A nanobody against an SmpA/OmlA-family protein from Cesiribacter andamanensis

A helix lysine stands near the middle of this binding site, a positive charge bordered by apolar helix residues on one side and a strand with two neighboring tryptophans on the other. A binder here has to satisfy the charge and cover the greasy surface around it. The target belongs to the SmpA/OmlA family, whose best-known members help insert proteins into the bacterial outer membrane. Structures and outcomes alike are computed, not measured: the effect of each substitution is inferred from how a structure prediction model rates the resulting interface, and whether any of these designs really binds is unknown.

Target sequence: MSMRLLPILMLLLTGCSAEQDIQAWGRQYRQQQDYQSLKQVVARFPAGADTAYLSRLLGDPINMGFDYHYLVDSTGPDGCPVGAVFHISPEGTIDHWWLDQICE

Starting nanobody sequence: QVQLVESGGGLVQAGGSLRLSCAASGRTSILNVMGWFRQAPGKEREFVAAISLSSGSTYYADSVKGRFTISRDNAKNTVYLQMNSLKPEDTAVYYCAADIVPGKRPGSDFFYDYWGQGTQVTVSS

Backbone model:
Amino acid sequence: MSMRLLPILMLLLTGCSAEQDIQAWGRQYRQQQDYQSLKQVVARFPAGADTAYLSRLLGDPINMGFDYHYLVDSTGPDGCPVGAVFHISPEGTIDHWWLDQICE
Amino acid sequence: QVQLVESGGGLVQAGGSLRLSCAASGRTSILNVMGWFRQAPGKEREFVAAISLSSGSTYYADSVKGRFTISRDNAKNTVYLQMNSLKPEDTAVYYCAADIVPGKRPGSDFFYDYWGQGTQVTVSS
Repeated sequence: MSMRLLPILMLLLTGCSAEQDIQAWGRQYRQQQDYQSLKQVVARFPAGADTAYLSRLLGDPINMGFDYHYLVDSTGPDGCPVGAVFHISPEGTIDHWWLDQICE
Repeated sequence: QVQLVESGGGLVQAGGSLRLSCAASGRTSILNVMGWFRQAPGKEREFVAAISLSSGSTYYADSVKGRFTISRDNAKNTVYLQMNSLKPEDTAVYYCAADIVPGKRPGSDFFYDYWGQGTQVTVSS
């Protein structure tokens, strides 16, 4: 039982109890475009955010006009791309979002 | 971490009823959807029913619509599948599944990250 616990405890508590914040997952997605990082961003995405916030978080979208799409480097069970869809309200805010295959 | 444990499976005669339960434990506050899938021997796993934990919206496979009802106990992190008018073709292992994100179509097992071990339902003639 040593005094080394205080610095290690702080790191362990930070590592064990901290959820990686949405900014860290967004950075990972911008670098790797992986399924896990995108899924974590979708699960944590804040209400009321706008397209500028979204673009800073995930980078350049596939811009569909009323939707921004962000893909990962994999396909779903039906052979379609997998990605997140962020719907843009007329006011420029993201009003709903989901992760799914994008088959159309 | 989330763990899912199913219960309530068994043997029942055709026309009978059975109620399955799925208890979620661990970091359940992150869950957005819970549902049921089933797999008969030699068949692909298929969607049965799902419920959104945020909106309460329910979804059913066509083959069970009108006979099965999914519901949630708000206090217990538990979902239920009430199965009425059971048929021999409902015989399968039933799996509880859960996920942290909304999907547009909750019937795809690909997007569910958490799975129970399954409970056997056998419907005899």

Numbering is sequential along each chain as shown, not an antibody scheme. The central lysine is the target's Lys39. On its helix lie Tyr35, Gln40, Val42 and Ala43; the strands supply Val82 and the run Trp97, Trp98, Leu99, Asp100 and Gln101; a loop adds Pro77. The binder meets this surface almost entirely with its third loop. In the starting model, binder Asp99 and Asp113 both form salt bridges with Lys39. Ile100 and Val101 pack against the helix, Pro102 pairs backbone to backbone with Leu99, and the backbones of Lys104 and Arg105 hydrogen-bond to Asp100. Phe110 and Phe111 cover the far end, around Pro77, Val82, Tyr35 and Gln101. From the first loop, Arg27 reaches Glu19 in a salt bridge, though it also lies near the like-charged Arg44.

Design 1. The substitutions are R105K/F110W, both in the binder's third loop. Arg105 contributes a backbone hydrogen bond to Asp100, while Phe110 packs on Gly76, Pro77 and Val82. The pair outperforms the starting design in silico and becomes the running best. Lys105 keeps the backbone bond. Trp110 still covers Pro77 and Val82, and now also packs on Asp100 and Gln101 and hydrogen-bonds to Asp100. Meanwhile Arg27 loses its salt bridge and Phe111 lets go of Tyr35 and Asp100. The broader, polar-edged tryptophan plausibly helps, but the two changes came together and the credit cannot yet be divided.

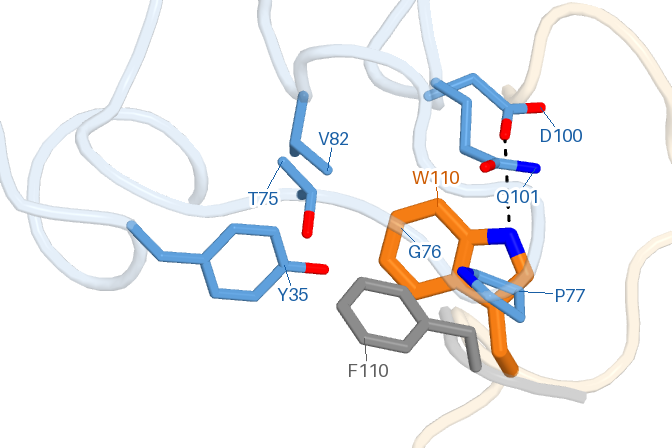
Close-up of F110W, with the old side chain in gray, the new one in orange and target residues in blue, including Pro77, Val82, Asp100 and Gln101. Each close-up shows one of several predicted models, with close polar atoms joined by dashes; only those that persist from model to model count as bonds in the text.

Design 2. K105R restores arginine at 105 while Trp110 stays. Lys105 touches the target through its backbone, hydrogen-bonded to Asp100. Predicted affinity is lower, so lysine remains in the running best. Arg105 makes the same backbone bond, and Arg27 even regains its salt bridge with Glu19, again close to Arg44. What disappears is the hydrogen bond between Trp110 and Asp100, which may account for part of the drop. Otherwise the contacts at 105 do not explain why lysine is preferred.

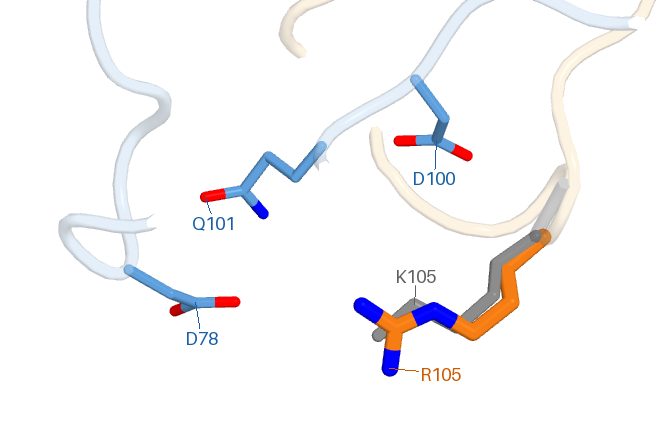
Close-up of K105R beside target residues Asp78, Asp100 and Gln101.

Design 3. P102E changes a residue facing the tryptophan strand. In the running best, Pro102 packs on Trp98 and shares a backbone-to-backbone hydrogen bond with Leu99. The substitution is disfavored by the calculation and is not carried forward. Glu102 keeps only faint contact with Trp98 and Leu99, the backbone pairing is gone, and Trp110 again loses its bond to Asp100. A likely reason is that a charged side chain is a poor match for the apolar, aromatic surface that proline covers.

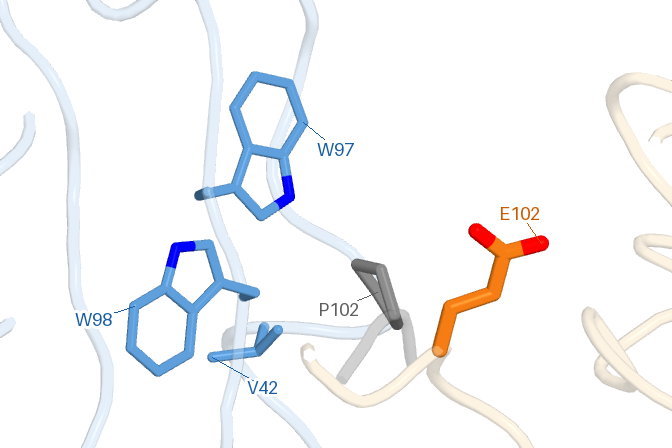
Close-up of P102E near target residues Val42, Trp97 and Trp98.

Design 4. Two substitutions come together, S29F/K104S. Ser29, in the first loop, has no lasting contact with the target; Lys104 packs on Trp98 and Asp100 and hydrogen-bonds to Asp100 through its backbone. The modelled interface deteriorates, and the running best stands. Phe29 finds no partner either. Ser104 still packs on Trp98 and hydrogen-bonds to Asp100, but Trp110 gives up its contacts with Asp100 and Gln101 while Phe111 moves onto Asp100. Losing lysine's positive charge beside an aspartate may matter, though the pairing leaves the blame unassigned.

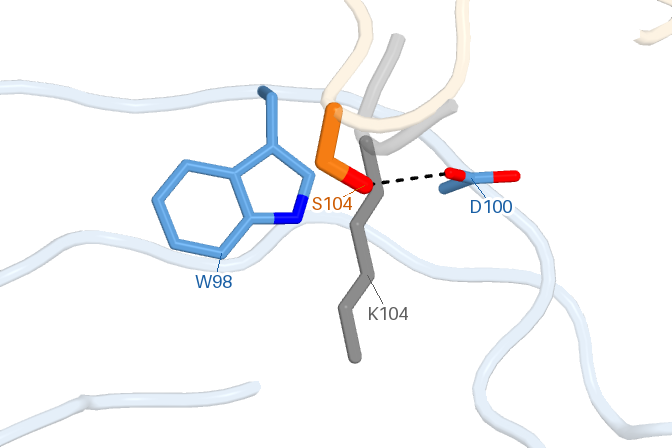
Close-up of K104S with target residues Trp98 and Asp100.

Design 5. I100S acts on the helix side of the site, where Ile100 packs on Lys39 and Ala43. The variant scores far below the running best and is dropped. The model no longer settles on a definite placement for the binder, so there are no new contacts to read. The probable cause is the loss of apolar surface: serine is small and polar where isoleucine fills space against the helix.

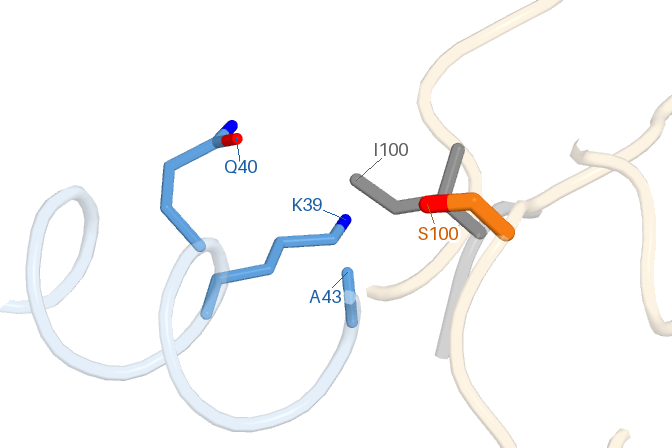
Close-up of I100S against target residues Lys39, Gln40 and Ala43.

Design 6. K104L/D113S alters two charged positions. Lys104 packs on Trp98 and Asp100 and offers its backbone to Asp100; Asp113 holds one of the two salt bridges to Lys39. Predicted affinity is much lower, and neither substitution is kept. The binding arrangement becomes uncertain in the model, so nothing dependable can be said about Leu104 or Ser113. Removing a negative charge that faces Lys39 is a reasonable suspect, but the two effects are not separated.

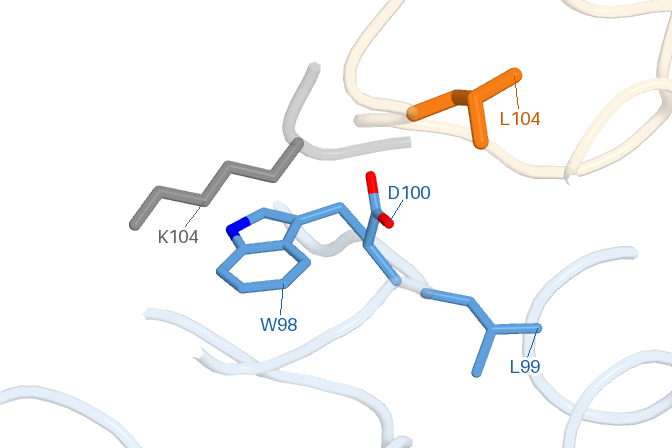
Close-up of K104L, laid onto the earlier design's pose, with target residues Trp98, Leu99 and Asp100.

Design 7. I100V/K104S trims one residue on each side of the loop. Ile100 packs on Lys39 and Ala43, and Lys104 on Trp98 and Asp100, with its backbone bond to the latter. The combination underperforms the running best by a wide margin in silico and is set aside. Again the model cannot place the binder with confidence. K104S had a milder cost when paired with S29F, which hints that shortening isoleucine to valine adds to the damage, perhaps by covering less of the helix.

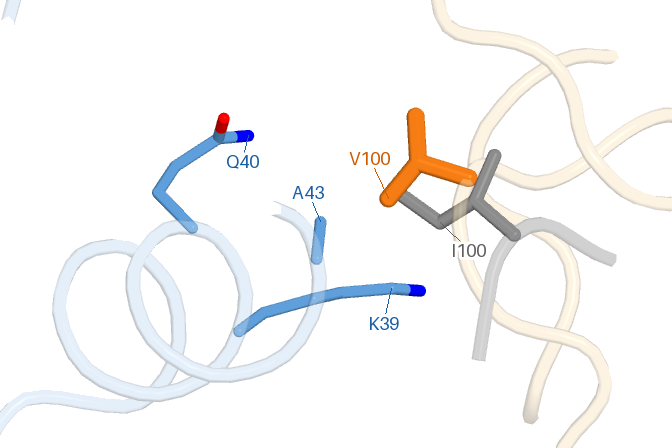
Close-up of I100V against target residues Lys39, Gln40 and Ala43.

Design 8. D99W/P102I replaces a charged residue and a proline. Asp99 forms a salt bridge with Lys39; Pro102 packs on Trp98 and pairs with the backbone of Leu99. The calculation strongly disfavors the pair, and the running best is unchanged. No trustworthy arrangement emerges for Trp99 or Ile102. Tryptophan cannot supply the negative charge that answers Lys39, which may be a large part of the loss, although the change at 102 could contribute as well.

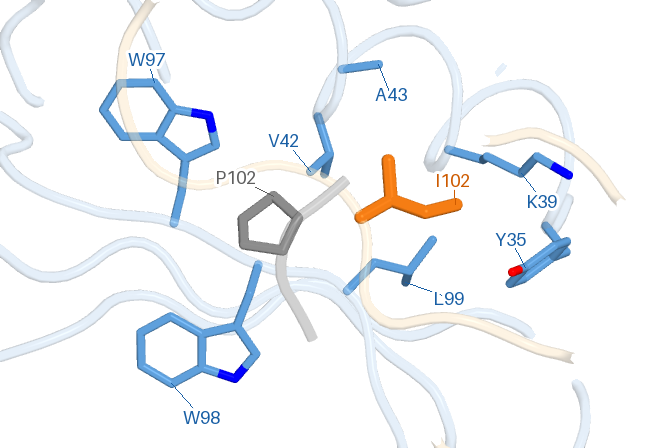
Close-up of P102I among target residues including Lys39, Val42, Trp97, Trp98 and Leu99.

Design 9. I100L/P102A makes two changes that look conservative on paper. Ile100 covers Lys39 and Ala43, and Pro102 lies on Trp98 with its backbone bonded to Leu99. The modelled interface deteriorates severely, so both original residues stay. The predicted placement is lost once more. Leucine is as apolar as isoleucine but branches differently, and alanine offers less surface than proline; either could loosen the fit, and this design cannot say which does.

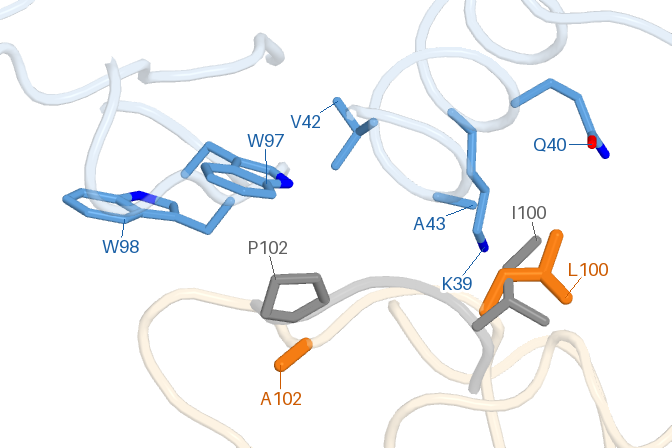
Close-up of I100L and P102A with target residues Lys39, Ala43, Trp97 and Trp98.

Design 10. V101W/F111H changes two positions that flank Lys39. Val101 is packed among Lys39, Val42, Ala43 and Leu99, while Phe111 hydrogen-bonds to Lys39 through its backbone. The result is far below the running best in predicted affinity, and it goes no further. The model offers no reliable contacts for Trp101 or His111. Tryptophan is probably too large for a spot where valine already touches four residues, but the share owed to histidine remains unknown.

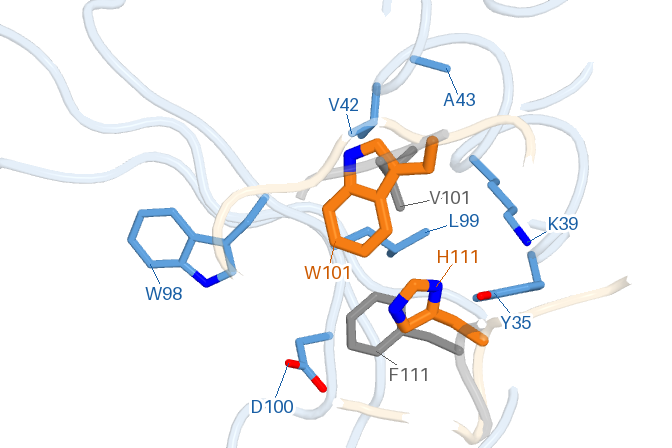
Close-up of V101W and F111H around target residues Lys39, Val42, Ala43, Leu99 and Asp100.

Design 11. G103R puts a long, charged side chain at the tip of the loop, where Gly103 only grazes Trp98, Leu99 and Asp100. Here the design scores far above the running best and replaces it. The side chain of Arg103 hydrogen-bonds to Tyr35 and to the backbone of Leu99. Pro102 now reaches Trp97 as well as Trp98, Phe111 returns to Tyr35, and Trp110 regains Gly76 but leaves Asp100. The new hydrogen bonds seem to outweigh a real drawback, the closeness of Arg103 to the like-charged Lys39. As a lone substitution, it earns the gain by itself.

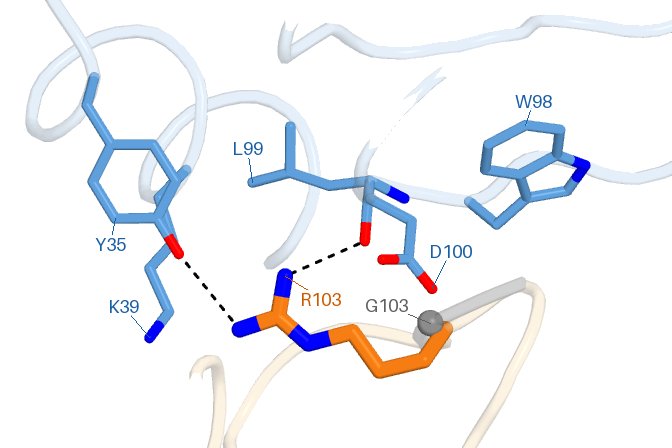
Close-up of G103R reaching target residues Tyr35, Lys39, Trp98, Leu99 and Asp100.

Design 12. P102Y tests an aromatic residue beside the target's tryptophans. Pro102 now packs on both Trp97 and Trp98 and keeps its backbone pairing with Leu99. The substitution underperforms in silico and is left behind. Tyr102 finds no stable contact of its own. Val101 loses Leu99, and Lys104 loses both Trp98 and its backbone bond to Asp100. New contacts from Ile100 to Gln40, Trp110 to Tyr35 and Asp113 to Gln36 do not make up for this. The bulkier ring probably fits poorly in the space proline occupies.

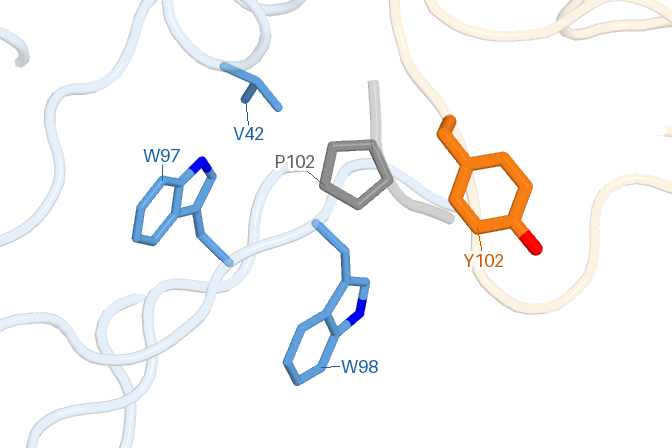
Close-up of P102Y near target residues Val42, Trp97 and Trp98.

Design 13. P102E/K104H revisits glutamate at 102 alongside a change at 104. Pro102 packs on the two tryptophans and pairs with Leu99; Lys104 packs on Trp98 and Asp100, with its backbone bonded to Asp100. Predicted affinity falls a long way, leaving the running best in place. Glu102 retains the backbone pairing but not the tryptophan packing, and His104 reproduces every listed contact of lysine. The lost apolar cover at 102 is the clearest visible change, though it hardly seems enough to explain so large a drop.

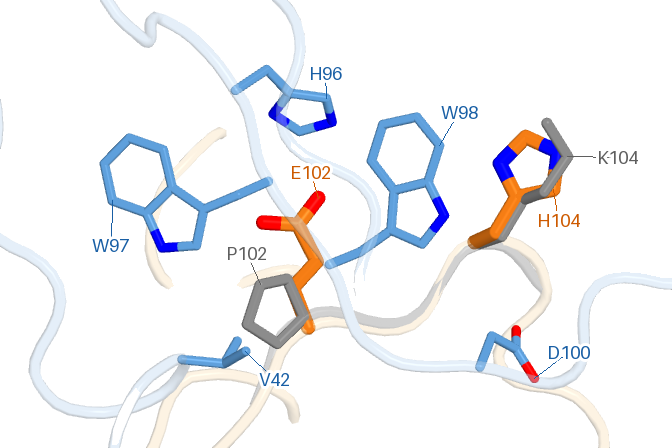
Close-up of P102E and K104H near target residues Trp97, Trp98 and Asp100.

Design 14. V101T/R103Y alters the loop's apolar core and its arginine tip. Val101 packs on Lys39, Val42, Ala43 and Leu99; Arg103 hydrogen-bonds to Tyr35 and the Leu99 backbone. The calculation disfavors the pair heavily, and it is discarded. Thr101 keeps the helix contacts but loses Leu99. Tyr103 hydrogen-bonds to Lys39 and packs on Leu99, yet both of arginine's hydrogen bonds vanish. Pro102 gains Val42 and Phe111 loses Gln101. The missing arginine bonds may weigh most, but the pair does not isolate them.

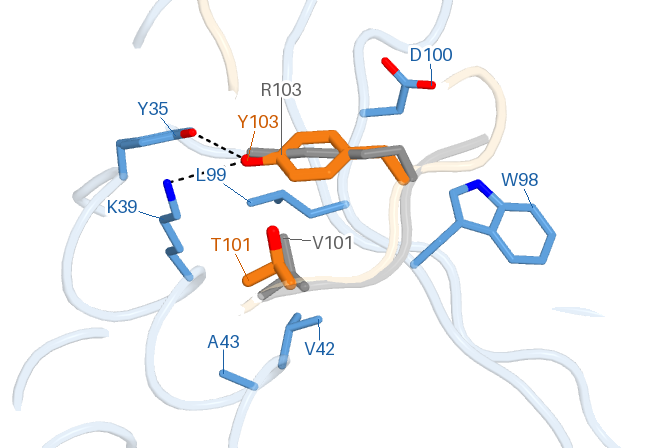
Close-up of V101T and R103Y with target residues Tyr35, Lys39, Val42, Ala43 and Leu99.

Design 15. P102Y/R103V returns tyrosine to 102 and removes the arginine beside it. Pro102 covers Trp97 and Trp98 and pairs with Leu99, while Arg103 bonds to Tyr35 and the Leu99 backbone. The modelled interface is far worse than the running best, which therefore holds. Tyr102 and Val103 make only marginal contact, and the backbones of Lys104 and Lys105 both release Asp100. Since P102Y alone cost less against the same running best, the added R103V appears harmful, consistent with valine being unable to replace arginine's side-chain hydrogen bonds.

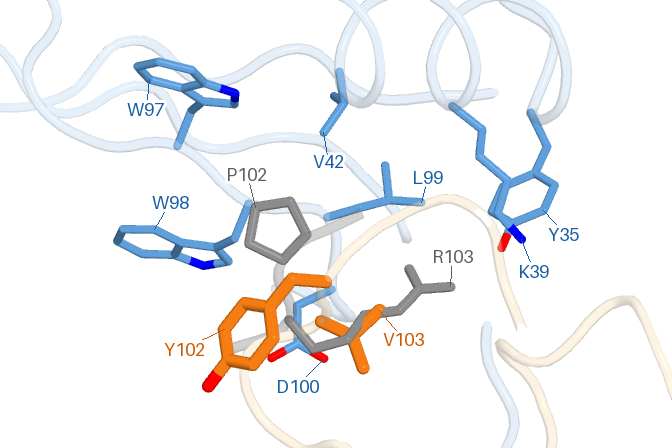
Close-up of P102Y and R103V near target residues Tyr35, Trp97, Trp98 and Leu99.

Design 16. F111Q exchanges an aromatic residue for a polar one. Phe111 packs on Tyr35, Val82, Asp100 and Gln101. Predicted affinity is higher, and Gln111 enters the running best. Its side chain trades that packing for a hydrogen bond to Asp100. Around it, Arg103 now packs on Asp100, and Trp110 exchanges Gly76 for Tyr35. A polar side chain probably suits the charged Asp100 better than phenylalanine does, while Trp110 takes over some of the aromatic cover.

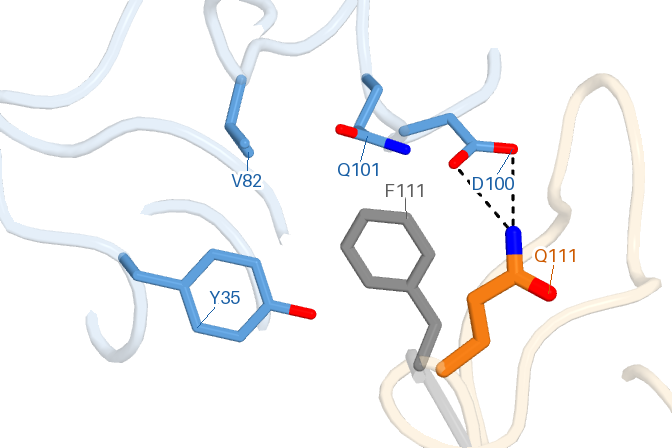
Close-up of F111Q with target residues Tyr35, Val82, Asp100 and Gln101.

Design 17. P102F places another aromatic residue at 102, where Pro102 packs on Trp97 and Trp98 and pairs with the Leu99 backbone. It scores far below the running best and is rejected. Phe102 merely skims Leu99, and the damage spreads: Val101 loses Leu99, and Lys104 loses its packing on Trp98 and Asp100. Trp110 regains Gly76, and Arg27 drifts near Arg44. As with tyrosine, the larger ring seems to disturb the loop without settling on the tryptophans.

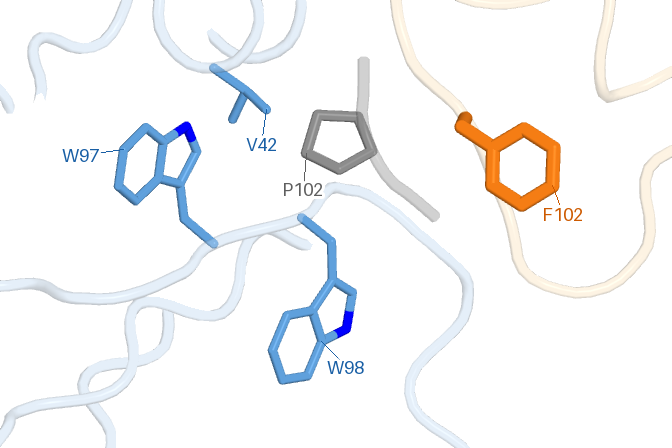
Close-up of P102F near target residues Val42, Trp97 and Trp98.

The overall best is therefore Design 16, which differs from the starting nanobody by G103R, R105K, F110W and F111Q. Its predicted affinity is far higher than the start's, and the model places its interface with confidence.

Final nanobody sequence: QVQLVESGGGLVQAGGSLRLSCAASGRTSILNVMGWFRQAPGKEREFVAAISLSSGSTYYADSVKGRFTISRDNAKNTVYLQMNSLKPEDTAVYYCAADIVPRKKPGSDWQYDYWGQGTQVTVSS

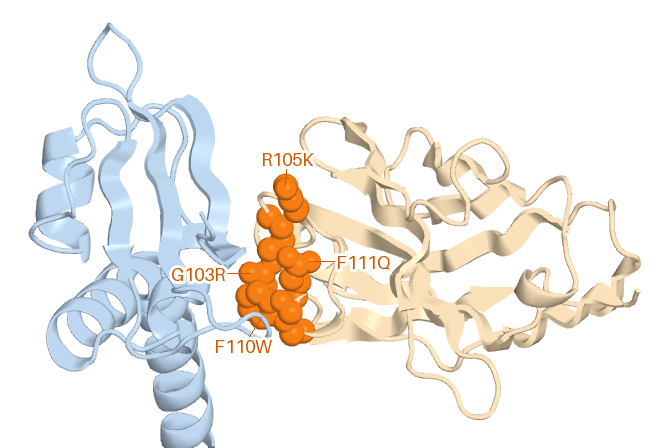
The whole final complex, with the target in pale blue, the binder in pale orange and the side chains that differ from the start as orange spheres.

What this target wants from a binder, as far as the predictions go, is a third loop that answers Lys39 with negative charge and lays compact apolar residues on either side of it. Asp99 and Asp113 supply the charge. Both were replaced only in combination with other changes, and each time the predicted interface collapsed, so keeping them is the cautious choice. At 100 the predictions favor isoleucine: serine alone is very costly, and valine and leucine fail in company. Valine at 101 is likewise best left alone, though its replacements were never tested singly.

Position 102 gives the most consistent lesson. Proline fits against Trp97 and Trp98 while pairing with Leu99, and glutamate, tyrosine and phenylalanine are each disfavored on their own. Neighboring tryptophans do not automatically call for another aromatic residue. At 103 the predictions favor a long side chain that can hydrogen-bond to Tyr35 and the Leu99 backbone; arginine does so despite its closeness to Lys39, and tyrosine and valine appear only in losing pairs.

Around Asp100, lysine at 104 is worth keeping, with the reservation that each alternative came with a second change. Lysine is favored over arginine at 105 for reasons the contacts leave mostly open. Tryptophan at 110 covers Pro77 and its surroundings well, but its own contribution was never isolated. Glutamine at 111 is favored over phenylalanine, which suggests that a polar partner for Asp100 can be worth more than extra aromatic packing. The main things to avoid are charge or bulk at 102, lost apolar cover at 100, and any exchange that leaves Lys39 without its acidic partners.